Side-chain swaps in a nanobody modelled against ribonuclease P protein component 4

An isoleucine near the C-terminus of ribonuclease P protein component 4 from Cuniculiplasma, the target, stood out in the modelled site, with several nanobody side chains gathered around it. The site also took in neighbouring strands and loops and part of a helix. All structures and effects on binding came from a structure prediction model's assessment of the interface, and none was measured.

Target sequence: MKPNKNETRNVALKRIDYLYNLMNSESVVPKSEIVKQIEKLSVRFDITLSKNIKRSYCKNCKYPYEHNYRLRIKKGKVLVTCLNCNNIRRFDISH

Starting nanobody, 113 residues: EVQLVESGGGVVQPGGSLRLSCVASRIGYRLDLAAWYRQTPGNQRDWLATITDTGETKYADSVKGRFTVSRDNAKNTVYLQMNSLRPEDTALYYCRDGQTGYWGQGTLVTVSS

Predicted complex (target, then binder):
Amino acid sequence: MKPNKNETRNVALKRIDYLYNLMNSESVVPKSEIVKQIEKLSVRFDITLSKNIKRSYCKNCKYPYEHNYRLRIKKGKVLVTCLNCNNIRRFDISH
Amino acid sequence: EVQLVESGGGVVQPGGSLRLSCVASRIGYRLDLAAWYRQTPGNQRDWLATITDTGETKYADSVKGRFTVSRDNAKNTVYLQMNSLRPEDTALYYCRDGQTGYWGQGTLVTVSS
Repeated sequence: MKPNKNETRNVALKRIDYLYNLMNSESVVPKSEIVKQIEKLSVRFDITLSKNIKRSYCKNCKYPYEHNYRLRIKKGKVLVTCLNCNNIRRFDISH
Repeated sequence: EVQLVESGGGVVQPGGSLRLSCVASRIGYRLDLAAWYRQTPGNQRDWLATITDTGETKYADSVKGRFTVSRDNAKNTVYLQMNSLRPEDTALYYCRDGQTGYWGQGTLVTVSS
């Protein structure tokens, strides 16, 4: 029979966790493809990704930051520069 | 799962000093973007200071010149040095990881004669 919505969502959550851990390991799969797959699951199953996951990769190039980023503080904002594609994300320092 | 642990709170007289510490519970975890906040009963948490992994800092006007945020990367620890304390500095002080958005449990500072 059809799994209920909570069971399907729980499977998706576990898959997102697996992919997040895979993103942090050595793999033959390009890490940007792992990130895209996480995003697909998030959209498909209406899952809000935790800040830990959302902030772990660049939204422009979809590559994990790891430690390949630069932080700066400018006029009440934190600027995160992706060193892979130079895209800049900003958010309020007080948030 | 990572937890932030603040310490160093206590009771101090006006004009006194305290140093708060914040450390992440997991070995190998980096606290690249750390912030200090404080909260009094019935109020929102007030941002005080932020420090990056390279030591860049920013302070709220209310504490500028009295509070100093610093870090020791070898110990993976962030500090808040609070000088010239006043009764209005009495609050629960929180460390926050700006990367994850998670909060520590808080450490209580009481400034009273």

Residues were numbered sequentially along each chain, not by an antibody scheme. The isoleucine, target I93, lay against binder W47, T50 and K58. CDR1 faced target H67, Y69, V78 and F91, CDR2 met target R72 and I73, and CDR3 reached target K51, N52, R55 and H95. Every swap was made in the nanobody and compared with the baseline, meaning the best design up to that point.

E56Y, in CDR2, was expected to give a much weaker binder than the starting baseline. The glutamate had rested against target R72 and I73 and hydrogen-bonded to the I73 backbone. The variant could not be placed with confidence, so its contacts were unknown, but a bulky, neutral ring was plausibly a poor substitute for an acid beside an arginine.

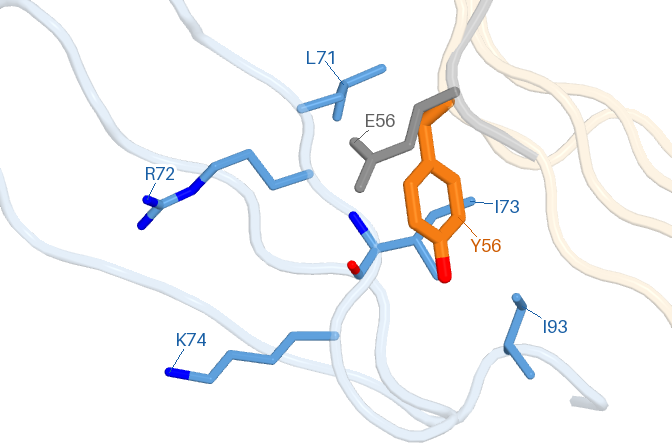
E56Y laid onto the baseline pose near target R72 and I73, with the old side chain in gray, the new one in orange and target residues in blue. These views use one predicted model apiece and draw its polar contacts as dashes; some don't hold up in repeat predictions, and the text doesn't count them.

With R30H in CDR1, a weaker binder was predicted. The arginine had lain against target H67, and no reliable binding geometry emerged for the histidine design. Histidine is shorter and mostly uncharged, so reach or charge may have been missed.

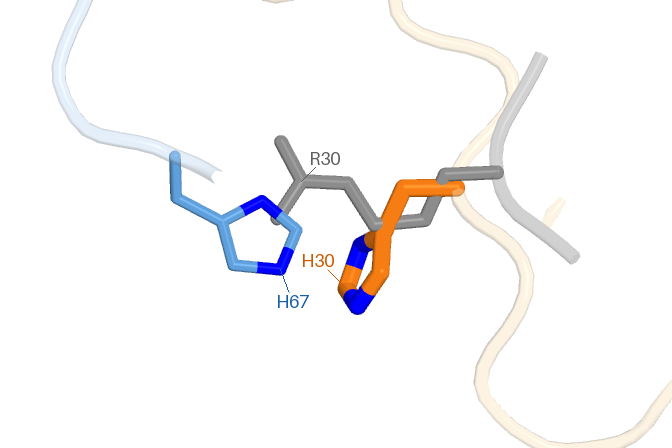
R30H beside target H67.

R30N, at the same position, was expected to bind far more weakly. The arginine's contact with target H67 was again at stake, and again the arrangement of the complex was uncertain. Asparagine kept polarity but not length or positive charge, suggesting that polarity alone was insufficient.

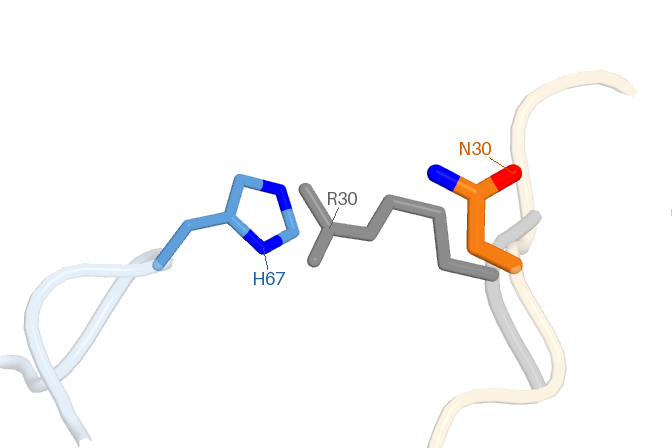
R30N superimposed on the baseline pose, with target H67.

The CDR3 swap G101R produced a design expected to be a much weaker binder. The glycine had made no consistent contact with the target, and the variant had no dependable pose, so contacts did not explain the result. Arginine may have restricted the loop or brought unwelcome charge toward target K51 and R55.

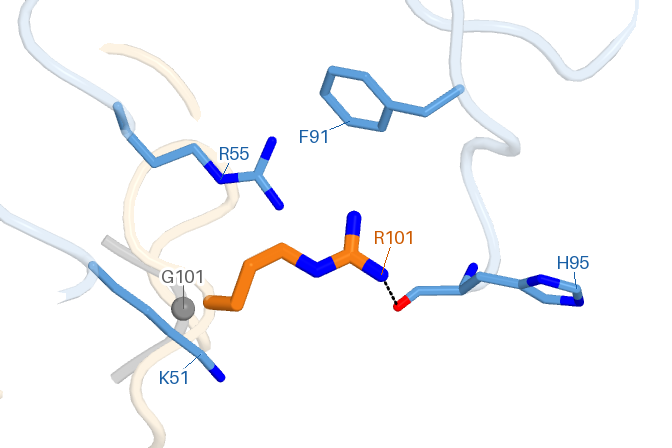
G101R with target K51, R55, F91 and H95.

For L33D in CDR1, the prediction was a far weaker binder. The leucine had nestled against target V78 and F91, a nonpolar patch on the strands. The aspartate design was not confidently docked, probably because covering that patch would strip water from a charged group with nothing to compensate.

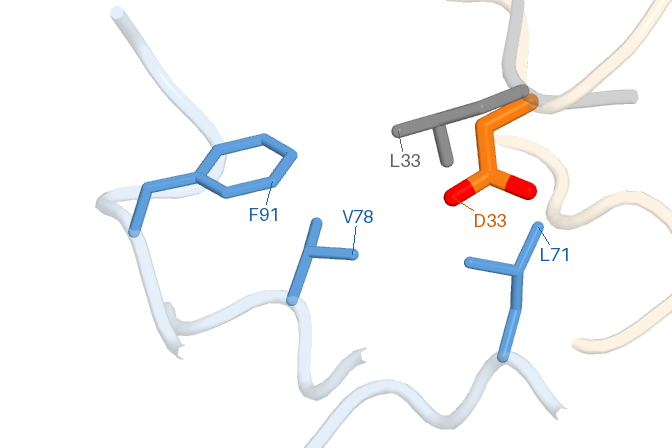
L33D overlaid on the baseline pose, with target L71, V78 and F91.

K58E, in CDR2, was expected to make a stronger binder. Whereas the lysine had leaned on target I93, the glutamate lay against target I73 and K75 and hydrogen-bonded to the backbone of K75 and G76. An acid likely suited this lysine-bearing loop because it could accept bonds from backbone amides and removed a like charge. Elsewhere, binder D32 gained a hydrogen bond to target H67, and binder L33 and A35 met target I93, while binder W47 left I93 and binder Y37 lost its bond to the target S94 backbone. The K58E design became the baseline.

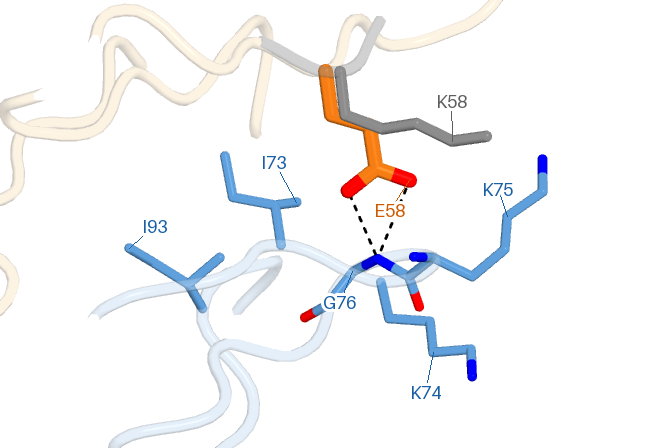
K58E with target I73, K75, G76 and I93.

On this new baseline, E56F was predicted to be a much weaker binder. The glutamate by now formed a salt bridge with target R72, besides packing against R72 and I73 and bonding to the I73 backbone. A phenylalanine side chain could supply neither polar interaction, which may explain why no trustworthy pose was found.

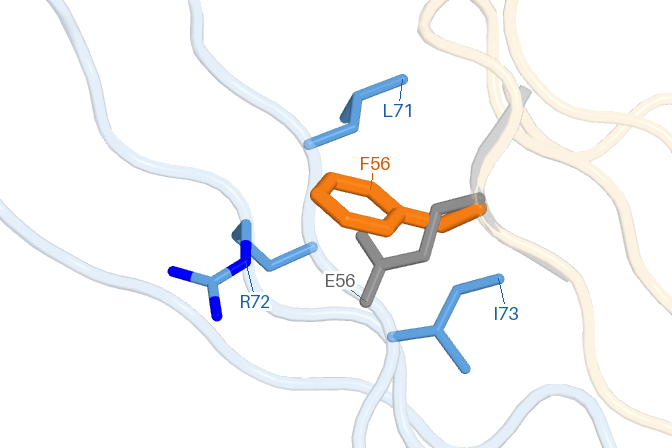
E56F laid onto the baseline pose, with target L71, R72 and I73.

A far weaker binder was also expected from G98E in CDR3. The glycine's backbone hydrogen bond to target R55 survived, but the glutamate formed no salt bridge with that arginine. Binder D32 lost its bond to target H67, although binder R30 gained one, and binder W47 and E58 replaced L33 and A35 against target I93. Fitting in a side chain may have shifted the nanobody, though these exchanges did not clearly account for so large a decline.

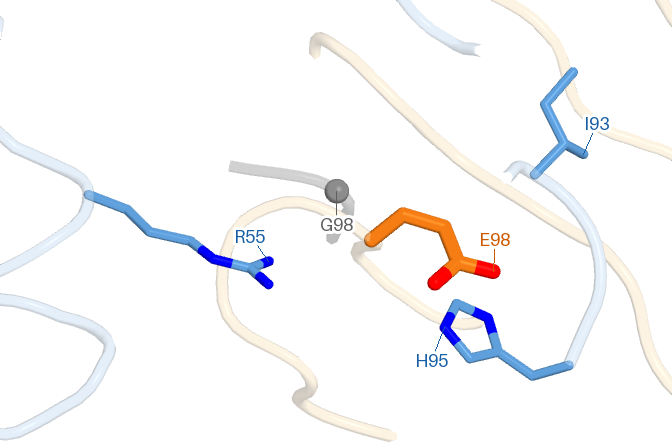
G98E with target R55, I93 and H95.

E56I, in CDR2, yielded a design expected to bind much more weakly. Isoleucine could not reproduce the glutamate's salt bridge to target R72 or its bond to the target I73 backbone, and the pose was uncertain. Taken with tyrosine and phenylalanine, this suggested that the position needed the acid rather than hydrophobic bulk.

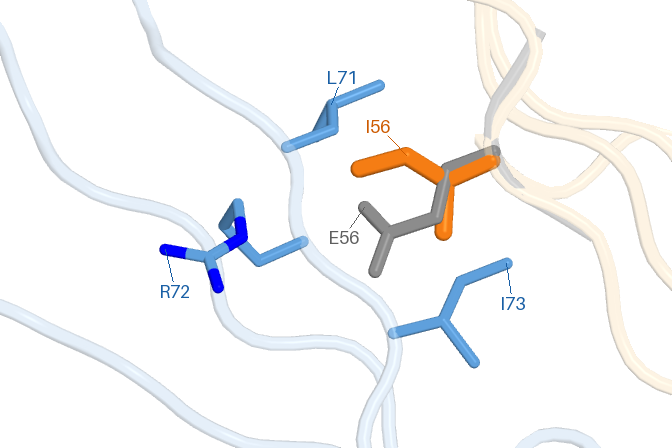
E56I superimposed on the baseline pose, with target L71, R72 and I73.

The design carrying R30P in CDR1 was expected to be a much weaker binder. Proline made no lasting contact where arginine had touched target H67. Binder D32 also lost its bond to H67, and binder A35 and Y37 came away from target I93 and H95, respectively. Besides lacking length and charge, proline constrains the backbone and may have reshaped the loop.

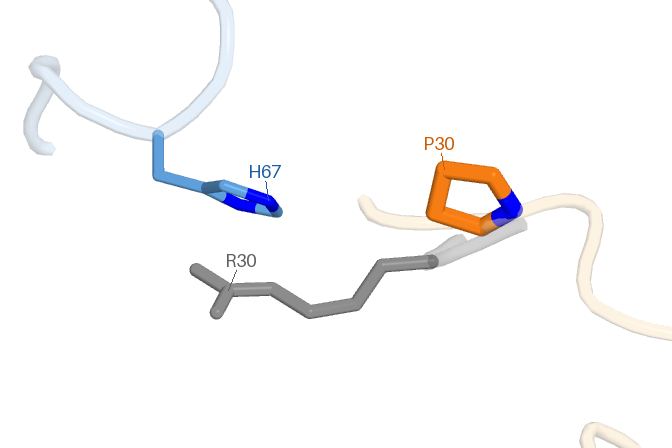
R30P beside target H67.

For Q99M in CDR3, the expectation was a stronger binder. The glutamine had only grazed target K51, N52, R55 and Y69, whereas methionine settled against the rings of target Y69 and F91. Its flexible, nonpolar side chain probably covered this aromatic surface better than an amide could. Binder Y37 moved its hydrogen bond from the backbone of target I93 back to that of S94, and binder W47 returned to I93 as binder L33 and A35 withdrew. The swap was kept, making K58E+Q99M the baseline.

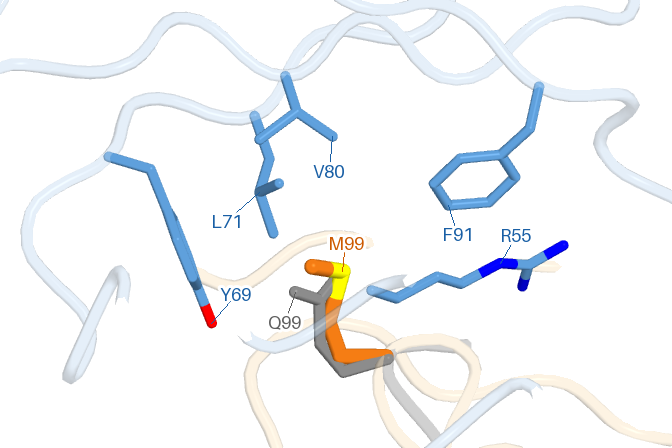
Q99M with target R55, Y69, V80 and F91.

G98K, in CDR3, was predicted to weaken binding. In place of the glycine's backbone bond to target R55, lysine bonded to the backbone of target I93 and H95 but put its positive charge near R55. Binder R96 also shifted from target K51 toward R55. Despite some added packing elsewhere, binder M99 lost target F91 and binder E56 lost its salt bridge. Repulsion may have contributed, but since both charges had fared poorly here, a need for glycine's small size or flexibility was the simpler inference.

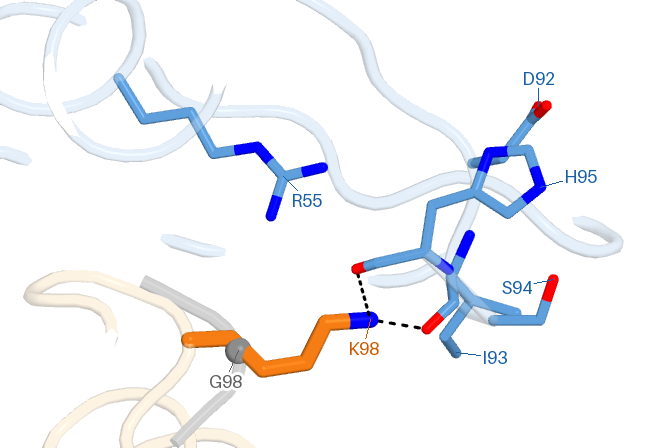
G98K with target R55, I93 and H95.

R30K, in CDR1, left the expected binding strength about the same, and the baseline was retained. Lysine lay against target H67 much as arginine had. Set beside histidine, asparagine and proline, this pointed to a preference for a long, positively charged side chain, although the contact with H67 did not reveal whether length or charge mattered more.

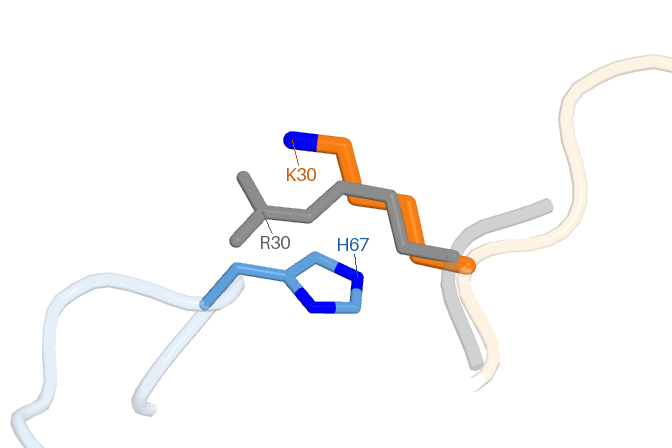
R30K beside target H67.

L33V, also in CDR1, gave a design expected to be a weaker binder. Leucine had spanned target V78 and F91, while valine kept V78 and traded F91 for I93. Among other rearrangements, binder W47 lost target I93 and binder T52 lost target L71. Valine preserved the nonpolar character that aspartate lacked, but was apparently too short to fill the patch.

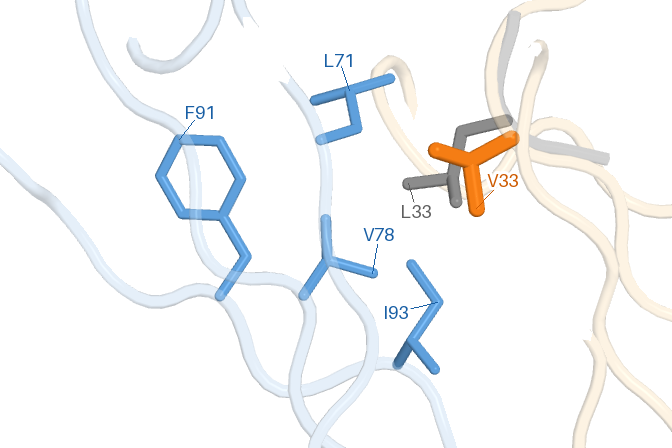
L33V with target V78, F91 and I93.

Much weaker binding was predicted for the neighbouring swap D32V. The aspartate had hydrogen-bonded to target H67 and Y69 and rested against Y69. Valine packed against target Y69 and L71, but its side chain could form no hydrogen bonds. Binder L33 also lost target F91, and binder E58 lost its bond to target G76, while binder M99 gained target V80. The added nonpolar contact seemingly could not replace a polar anchor.

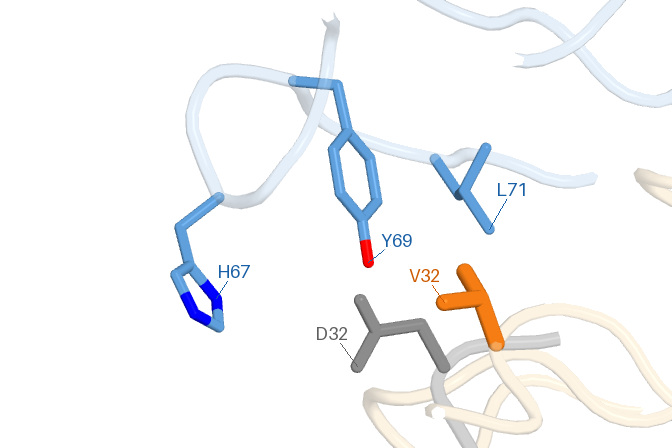
D32V with target H67, Y69 and L71.

With Y102G in CDR3, the design was expected to be a weaker binder. The tyrosine had both packed against and hydrogen-bonded to target N52 in the helix, and glycine made no persistent contact. The nanobody also resettled, with binder L33 moving from target F91 to I93 and binder W47 leaving I93. The tyrosine may therefore have helped to steady the wider interface.

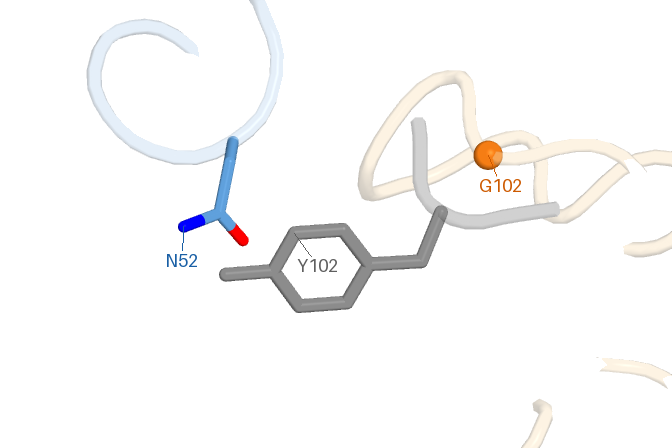
Y102G beside target N52.

The best design overall was K58E+Q99M. It was expected to be a far stronger binder than the starting nanobody, and its interface was predicted with confidence.

Final sequence: EVQLVESGGGVVQPGGSLRLSCVASRIGYRLDLAAWYRQTPGNQRDWLATITDTGETEYADSVKGRFTVSRDNAKNTVYLQMNSLRPEDTALYYCRDGMTGYWGQGTLVTVSS

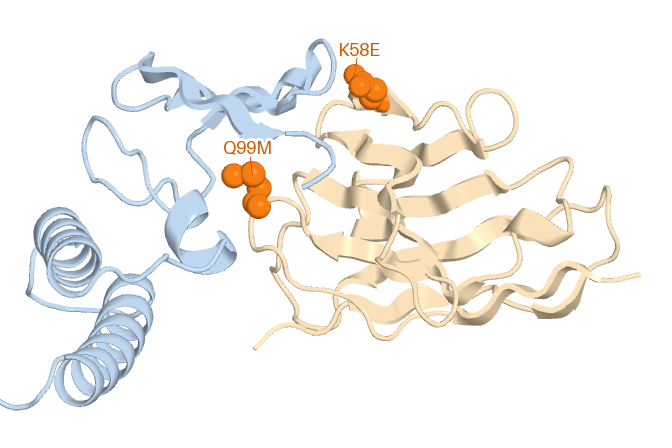
The whole final complex, with the target in pale blue, the binder in pale orange and the side chains changed by K58E+Q99M as orange spheres.

For this target, the predictions favored a nonpolar centre bordered by specific polar contacts. In the centre, leucine at binder position 33 covered target V78 and F91, and methionine at 99 covered target Y69 and F91. Binder W47 and T50 lay against target I93, although neither was varied. Around the border, the predictions favored acids at three binder positions: D32 bonding to target H67 and Y69, E56 pairing with target R72 and the I73 backbone, and E58 bonding to the target G76 backbone. They also favored arginine or lysine at binder position 30 against target H67, glycine at 98 beside target R55, and tyrosine at 102 against target N52.

The changes to avoid, by the same predictions, were hydrophobic replacements for binder D32 or E56, an acidic or shortened side chain at 33, and histidine, asparagine or proline at 30. Removing the side chain of binder Y102 was also disfavored, as was putting either charge at 98 or arginine at 101. Although the site was rich in basic residues, added negative charge was predicted to help only where it found a specific partner.